# Shaping a nanobody against a ParE toxin

A site that mixes aromatic and aliphatic side chains with acidic ones poses a double problem: a binder must cover the greasy surface while leaving each charge access to water or a polar partner. The site here, on the ParE toxin of a type II toxin-antitoxin system (parDE) from Algoriphagus, spreads this mixture over helices and an N-terminal strand.

The target sequence, possibly one domain of the protein: MEFVWTYNASEEYIQILEYLEKKWSLRVANKFVQDVDEKLELLLTNYYTFQKVEEKKVQKFLINKHITLFYLVEGKKIVLLHFWNNSQDPNKLSL

The starting nanobody: QVQLVESGGGLVQAGGSLRLSCAASGYSLRAYTIGWFRQAPGKEREGVAAMRLLDGSTLYADSVKGRFTISRDKGKNTVYLQMDSLKPEDTATYYCAAGLPGPWREGNLQWGQGTQVTVSS

Predicted complex (target, then binder):
Amino acid sequence: MEFVWTYNASEEYIQILEYLEKKWSLRVANKFVQDVDEKLELLLTNYYTFQKVEEKKVQKFLINKHITLFYLVEGKKIVLLHFWNNSQDPNKLSL
Amino acid sequence: QVQLVESGGGLVQAGGSLRLSCAASGYSLRAYTIGWFRQAPGKEREGVAAMRLLDGSTLYADSVKGRFTISRDKGKNTVYLQMDSLKPEDTATYYCAAGLPGPWREGNLQWGQGTQVTVSS
């Protein structure tokens, strides 16, 4: 099982990092990196432990109180679709 | 996607030094960790050193700590591996790799072509 970073997910992750560093600090940006790393490991653990897989269906996973990850599973790949700011208008999310 | 090109490999006598370069190109490289792996014939590929480009933090394998130094060029997306006090057991193909968060495993990384380092006794 491996992660696939789509263009949109990569861009949104990077934009969040740049925002956090500029607005707050490098320490806050590094905390977000840690949050993502821990949650992606947890996502793998849940997959192997519970083996609940809905193929090709968009799913959500909370990274922290501000950011939600949208992803889907396709074969042996977990495809990362979006890192979404929870305060944004949900109608602007293209899935 | 990230493209990685290694250079600087070669033949060197034990006790000598080499400097490997990994020229990275692509979109938004600052978010990546770039590192070095090596693989000797008949052995599994192993991590050597890595640098998180966001904050410059580094990590080293115990077998190379104190002898190898990972660094980067300011204003360029080139990561270096300075290898000092080389030993015959450092002989391997050295690969540059780049990854975003997730398991630091071969399938989750983007890879360069590799450069051969041979250390003679």

Numbering runs sequentially along each chain and follows no antibody scheme. Every structure, and every verdict on whether binding rises, falls or holds, is computed rather than measured.

In the nanobody's CDR1, Y27 rests against target E11, S28 and A31 meet target I14, and R30 forms a salt bridge with target E21. In CDR2, L54 covers target L26 and A29, while D55 hydrogen-bonds to target N30. CDR3 reaches both the strand and the helices. Each variant is built on and compared with the template, the best design so far, which is initially this nanobody.

## 1. P to R at position 103

With P to R at position 103, the nanobody is predicted to bind worse. The proline lies against target F3 and L44, whereas the variant cannot be placed reliably, so its contacts are unknown. A charged side chain may be a poor substitute beside these nonpolar residues.

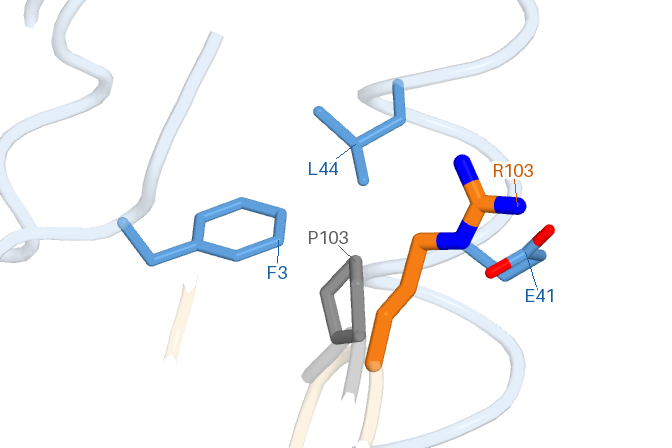
P to R at position 103, with the old side chain in gray, the new one in orange, and target F3, E41 and L44 in blue. Here and below, any dashes link polar atoms that lie close in one sampled model; a bond that most other predictions lack is treated as absent in the text.

## 2. G to A at position 107

Changing G to A at position 107 gives a variant predicted to bind worse. The glycine only grazes target E2, and no dependable structure emerges with alanine. With so little contact to lose, the cost may lie in the loop's shape, since glycine allows backbone angles that other residues resist.

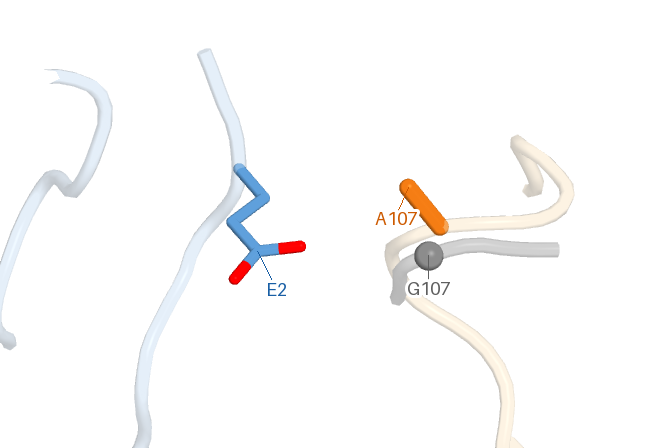
G to A at position 107, with target E2.

## 3. G to R at position 107

The variant with G to R at position 107 is predicted to bind worse. Arginine could in principle pair with target E2, which the glycine brushes, but the complex is too uncertain to show a salt bridge. A complementary charge apparently does not repay the loss of glycine.

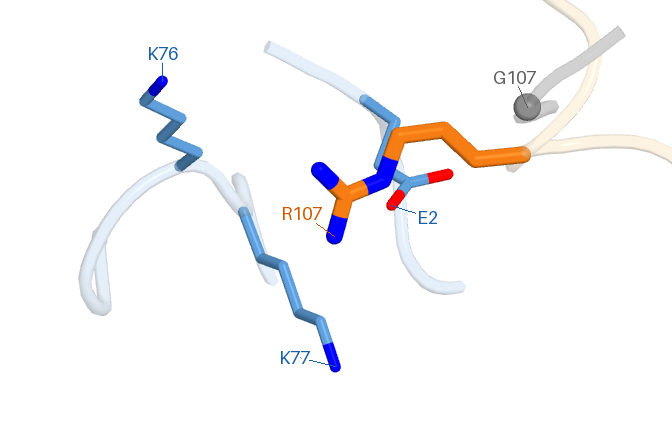
G to R at position 107, overlaid on the template's pose, with target E2, K76 and K77.

## 4. P to I at position 103

After P to I at position 103, predicted binding is worse. Isoleucine keeps the nonpolar character with which proline meets target F3 and L44, yet the variant finds no convincing fit. Hydrophobicity alone seems insufficient to replace proline in this loop.

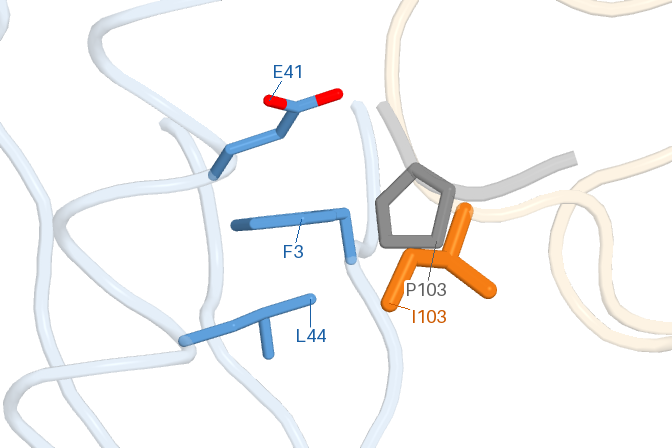
P to I at position 103, with target F3, E41 and L44.

## 5. Y to F at position 27 and A to S at position 31

Combining Y to F at position 27 with A to S at position 31 yields a nanobody predicted to bind far worse. In the template, these residues touch target E11 and I14, respectively; their replacements cannot be located with confidence. Removing a hydroxyl near an acid could hurt, as could adding one beside a hydrocarbon, and the effects cannot be separated.

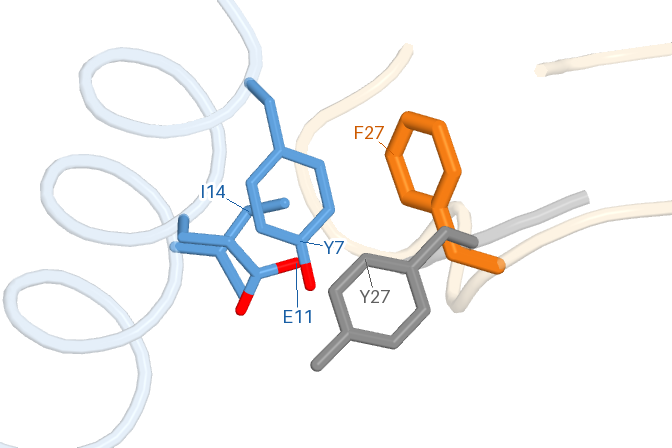
Y to F at position 27, overlaid on the template's pose, with target Y7, E11 and I14.

## 6. R to H at position 52 and G to T at position 102

This variant carries R to H at position 52 and G to T at position 102, and is predicted to bind far worse. The template's R52 skims target N30 and V33, and its G102 backbone hydrogen-bonds to target D37. The new arrangement is unresolved. Branched threonine might crowd that bond, although losing arginine's reach and charge could also matter.

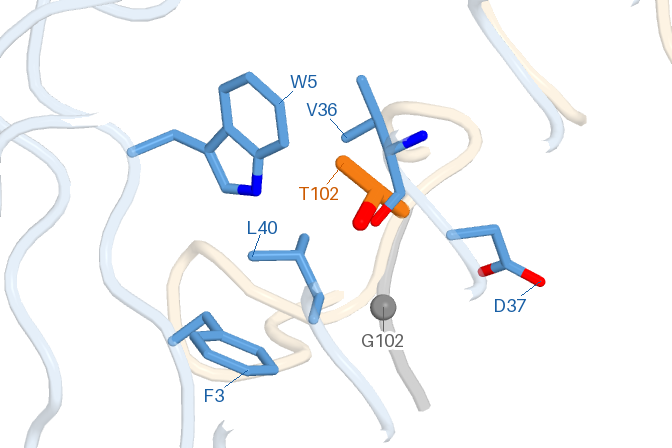
G to T at position 102, overlaid on the template's pose, with target F3, W5, V36, D37 and L40.

## 7. P to D at position 103

Worse binding is predicted for P to D at position 103. Proline's contacts with target F3 and L44 give way to an uncertain interface. A carboxylate is costly to remove from water and probably gains little beside those side chains.

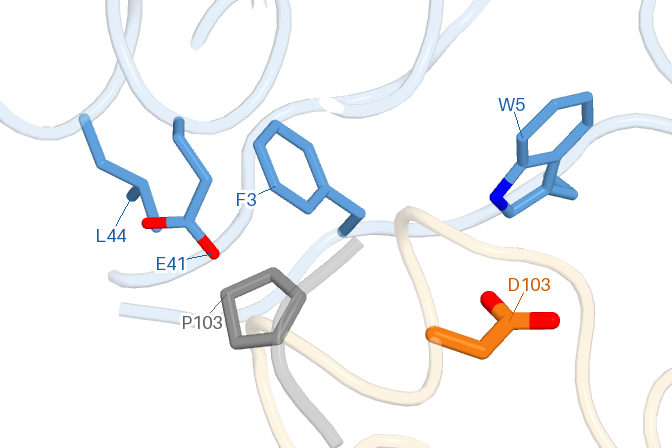
P to D at position 103, overlaid on the template's pose, with target F3, W5, E41 and L44.

## 8. L to R at position 100 and G to L at position 102

With L to R at position 100 and G to L at position 102, the design is predicted to bind worse. The original leucine sits against target W5 and Y13, and the glycine backbone bonds to target D37. No trustworthy placement is found for the variant. Charge in a greasy contact, bulk beside a backbone bond, or both could be responsible.

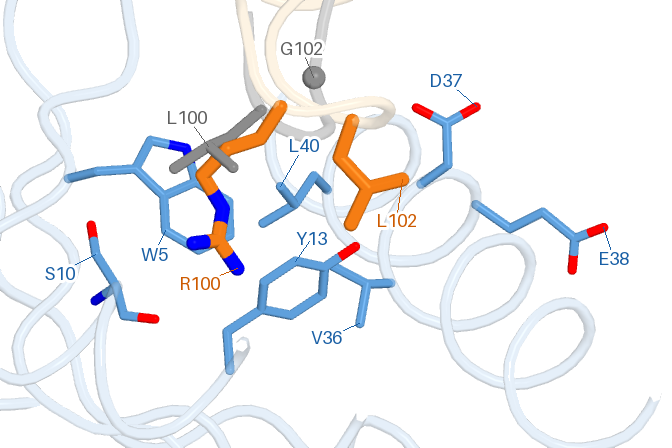
L to R at position 100 and G to L at position 102, overlaid on the template's pose, with target residues including W5, Y13 and D37.

## 9. L to V at position 100 and P to F at position 103

Pairing L to V at position 100 with P to F at position 103 makes predicted binding worse. The template's leucine meets target W5 and Y13 and its proline meets target F3 and L44, but the new contacts are undetermined. Valine may be too short to reach the rings, though neither change is tested alone.

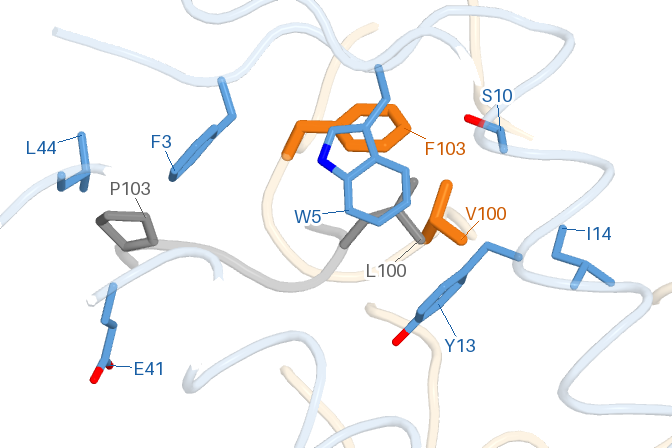
L to V at position 100 and P to F at position 103, with target residues including F3, W5, Y13 and L44.

## 10. N to R at position 108

The nanobody bearing N to R at position 108 is predicted to bind worse. Asparagine hydrogen-bonds to the backbone of target F3, while arginine's position remains unclear. A short amide suits a strand's exposed backbone, and the longer side chain may overshoot it.

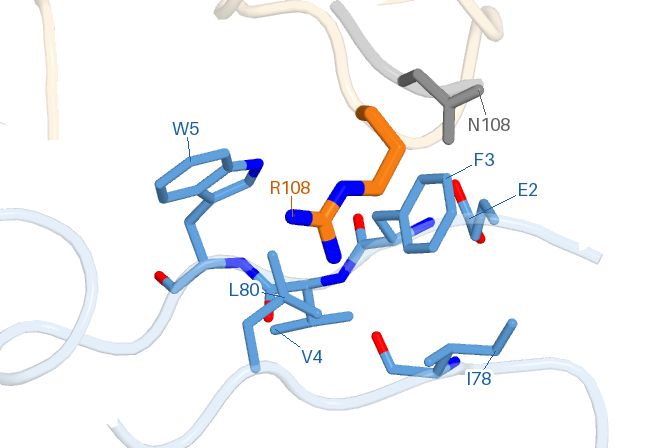
N to R at position 108, overlaid on the template's pose, with target residues including E2, F3, V4 and W5.

## 11. G to Y at position 107

For G to Y at position 107, the prediction is worse binding. Glycine's glancing contact with target E2 has no reliably modelled successor. Small, charged and aromatic replacements have now all lost ground, which suggests a need for glycine's flexibility or tiny size.

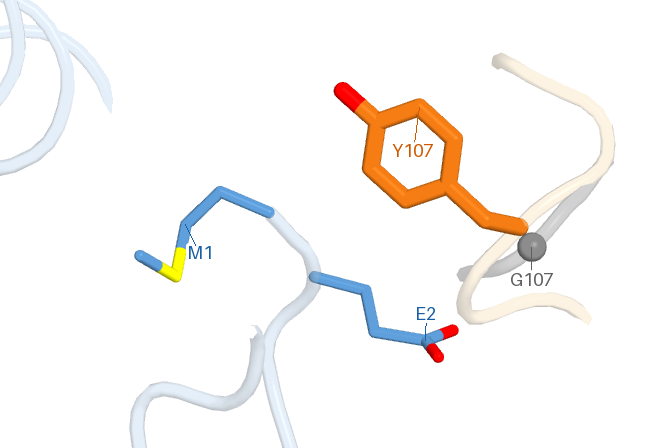
G to Y at position 107, overlaid on the template's pose, with target M1 and E2.

## 12. L to G at position 100

Changing L to G at position 100 produces a variant predicted to bind far worse. The side chain that nestled against target W5 and Y13 is gone, and no well-defined complex results. This single change points to leucine's nonpolar bulk as important, although glycine may also loosen the loop.

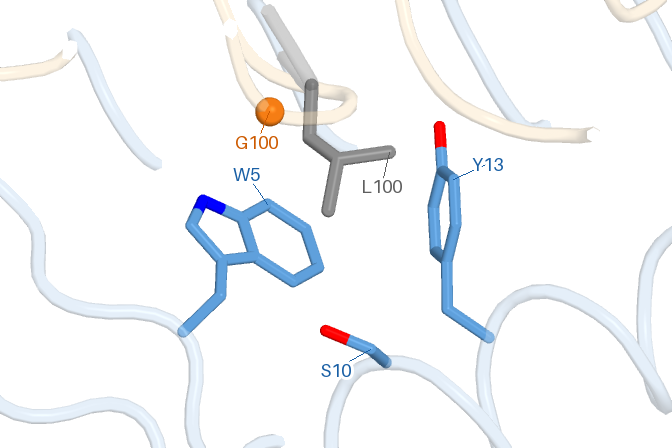
L to G at position 100, with target W5, S10 and Y13.

## 13. L to Y at position 100 and P to N at position 101

Together, L to Y at position 100 and P to N at position 101 give a design predicted to bind worse. Both original residues contact target W5 and Y13. The proline also touches target V36 and D37 and makes a backbone hydrogen bond to target W5. The variant's geometry is uncertain, but either a larger ring or a more flexible polar residue could disturb this cluster.

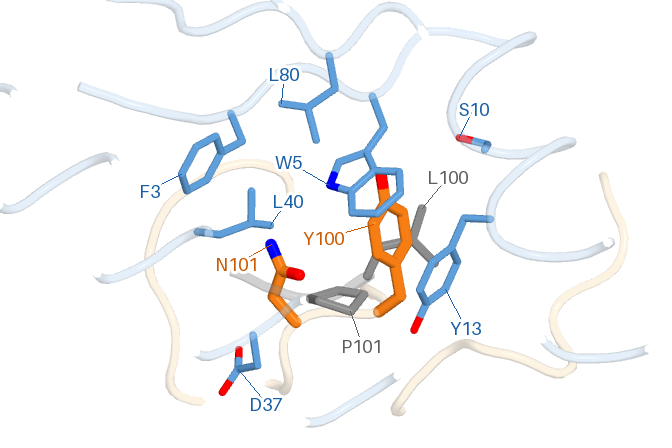
L to Y at position 100 and P to N at position 101, overlaid on the template's pose, with target residues including W5, Y13 and D37.

## 14. E to S at position 106

With E to S at position 106, the nanobody is predicted to bind better. Glutamate has no lasting contact with the target, and serine only brushes target E2. Elsewhere, the nanobody's R52 now settles against target V33. Serine's own contact hardly explains the gain, but removing a negative charge near an acidic residue may ease repulsion. This variant becomes the template.

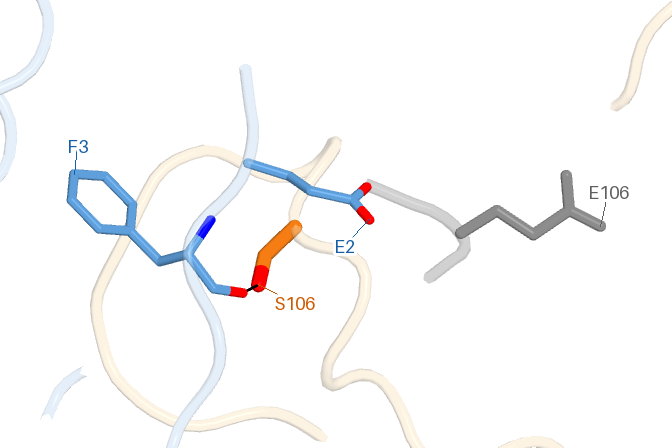
E to S at position 106, with the previous binder overlaid on the new pose beside target E2 and F3.

## 15. R to S at position 30 and W to R at position 104

On the new template, R to S at position 30 plus W to R at position 104 is predicted to bind far worse. The nanobody's R30 forms a salt bridge with target E21, whereas its W104 has no consistent target partner. The variant cannot be positioned reliably. The lost bridge is the likelier cause, but this pair alone cannot establish that.

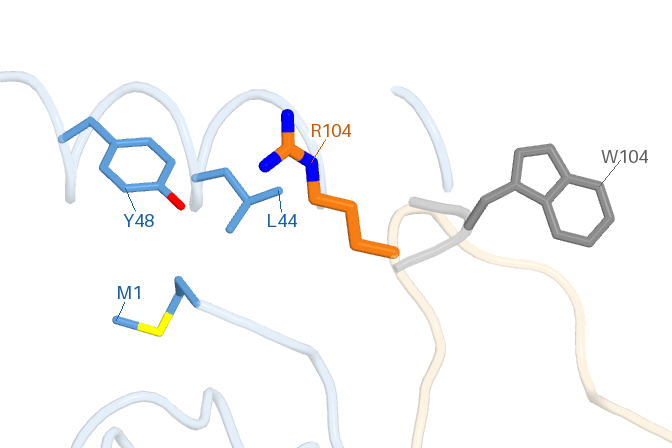
W to R at position 104, with target M1, L44 and Y48.

## 16. R to S at position 30

Carrying just R to S at position 30, the variant is predicted to bind far worse than the template. Its contacts are unresolved, but serine has neither the charge nor the length to keep the bridge to target E21. This change is enough for a large loss, so the previous variant says little about position 104.

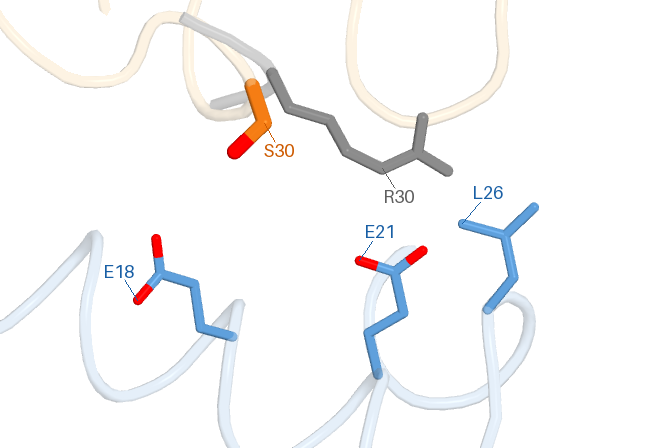
R to S at position 30, with target E18, E21 and L26.

## 17. D to P at position 55

Predicted binding is far worse after D to P at position 55. In the current template, aspartate leans against target N30; with proline, no credible complex emerges. Proline removes a polar side chain and the backbone NH while restricting backbone angles, so it may distort CDR2.

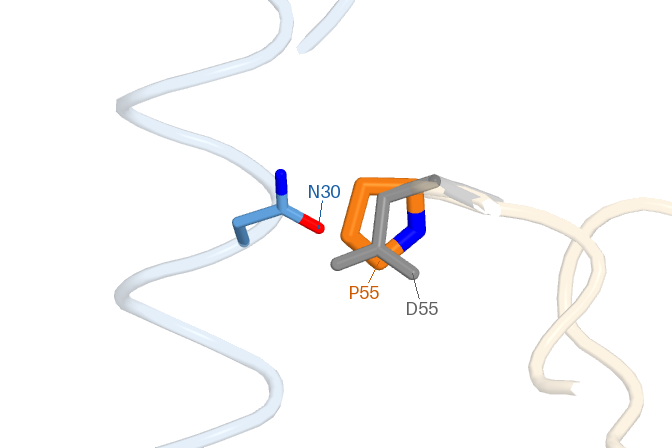
D to P at position 55, overlaid on the template's pose, with target N30.

## 18. P to F at position 103 and W to R at position 104

The variant joining P to F at position 103 with W to R at position 104 is predicted to bind far better, and becomes the template. Proline's contact with target F3 disappears, and neither new residue touches the target consistently, nor did the tryptophan. The gains lie elsewhere: the nanobody's R105 now rests against target F3 and shares a backbone-to-backbone hydrogen bond with it, while its Y32 meets target I14.

A plausible inference is that CDR3 rearranges to pair with the target strand. Neither change can take the credit alone. Each also appeared in a losing variant, alongside a change at position 100 or 30, so a poor combination need not rule out its parts.

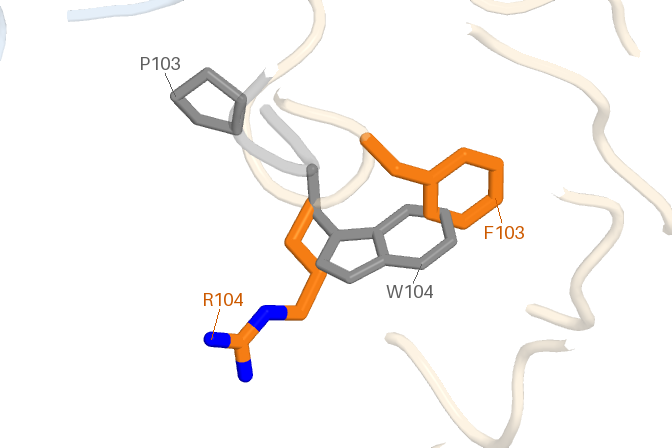
P to F at position 103 and W to R at position 104, with the previous binder overlaid on the new pose.

## What this target wants from a binder

The best design is variant 18, predicted to bind far better than the start, with a confidently modelled interface. It carries P to F at position 103, W to R at position 104 and E to S at position 106.

Its sequence: QVQLVESGGGLVQAGGSLRLSCAASGYSLRAYTIGWFRQAPGKEREGVAAMRLLDGSTLYADSVKGRFTISRDKGKNTVYLQMDSLKPEDTATYYCAAGLPGFRRSGNLQWGQGTQVTVSS

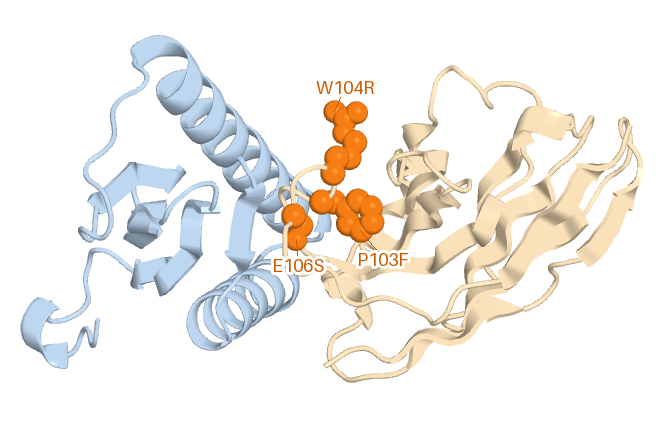
The whole final complex, with the target in pale blue, the binder in pale orange and side chains that differ from the start as orange spheres.

Against the helices, the predictions favor a long, positive side chain at binder position 30 to pair with target E21, and leucine at position 100 to cover target W5 and Y13. They also support keeping the nanobody's P101 against those rings and its G102 for a backbone bond to target D37, although these were changed only in pairs.

Around this core, the final model places the nanobody's S28, A31 and Y32 against target I14. Its R52 lies on target V33 and forms a salt bridge with target D37, its nonpolar L54 covers target L17, L26 and A29, and its D55 meets target N30.

Along the strand, backbone geometry appears to matter most. The nanobody's R105 and G107 pair with the backbone of target F3, while its N108 touches target V4 and hydrogen-bonds to the backbone of target W5. The predictions favor glycine at binder position 107, a short amide at 108, serine over glutamate at 106, and phenylalanine at 103 together with arginine at 104.

They disfavor trimming the binder's side chains at 30 or 100, placing proline at 55, adding a side chain at 107, putting arginine at 108, or replacing the proline at 103 with arginine, isoleucine or aspartate alone.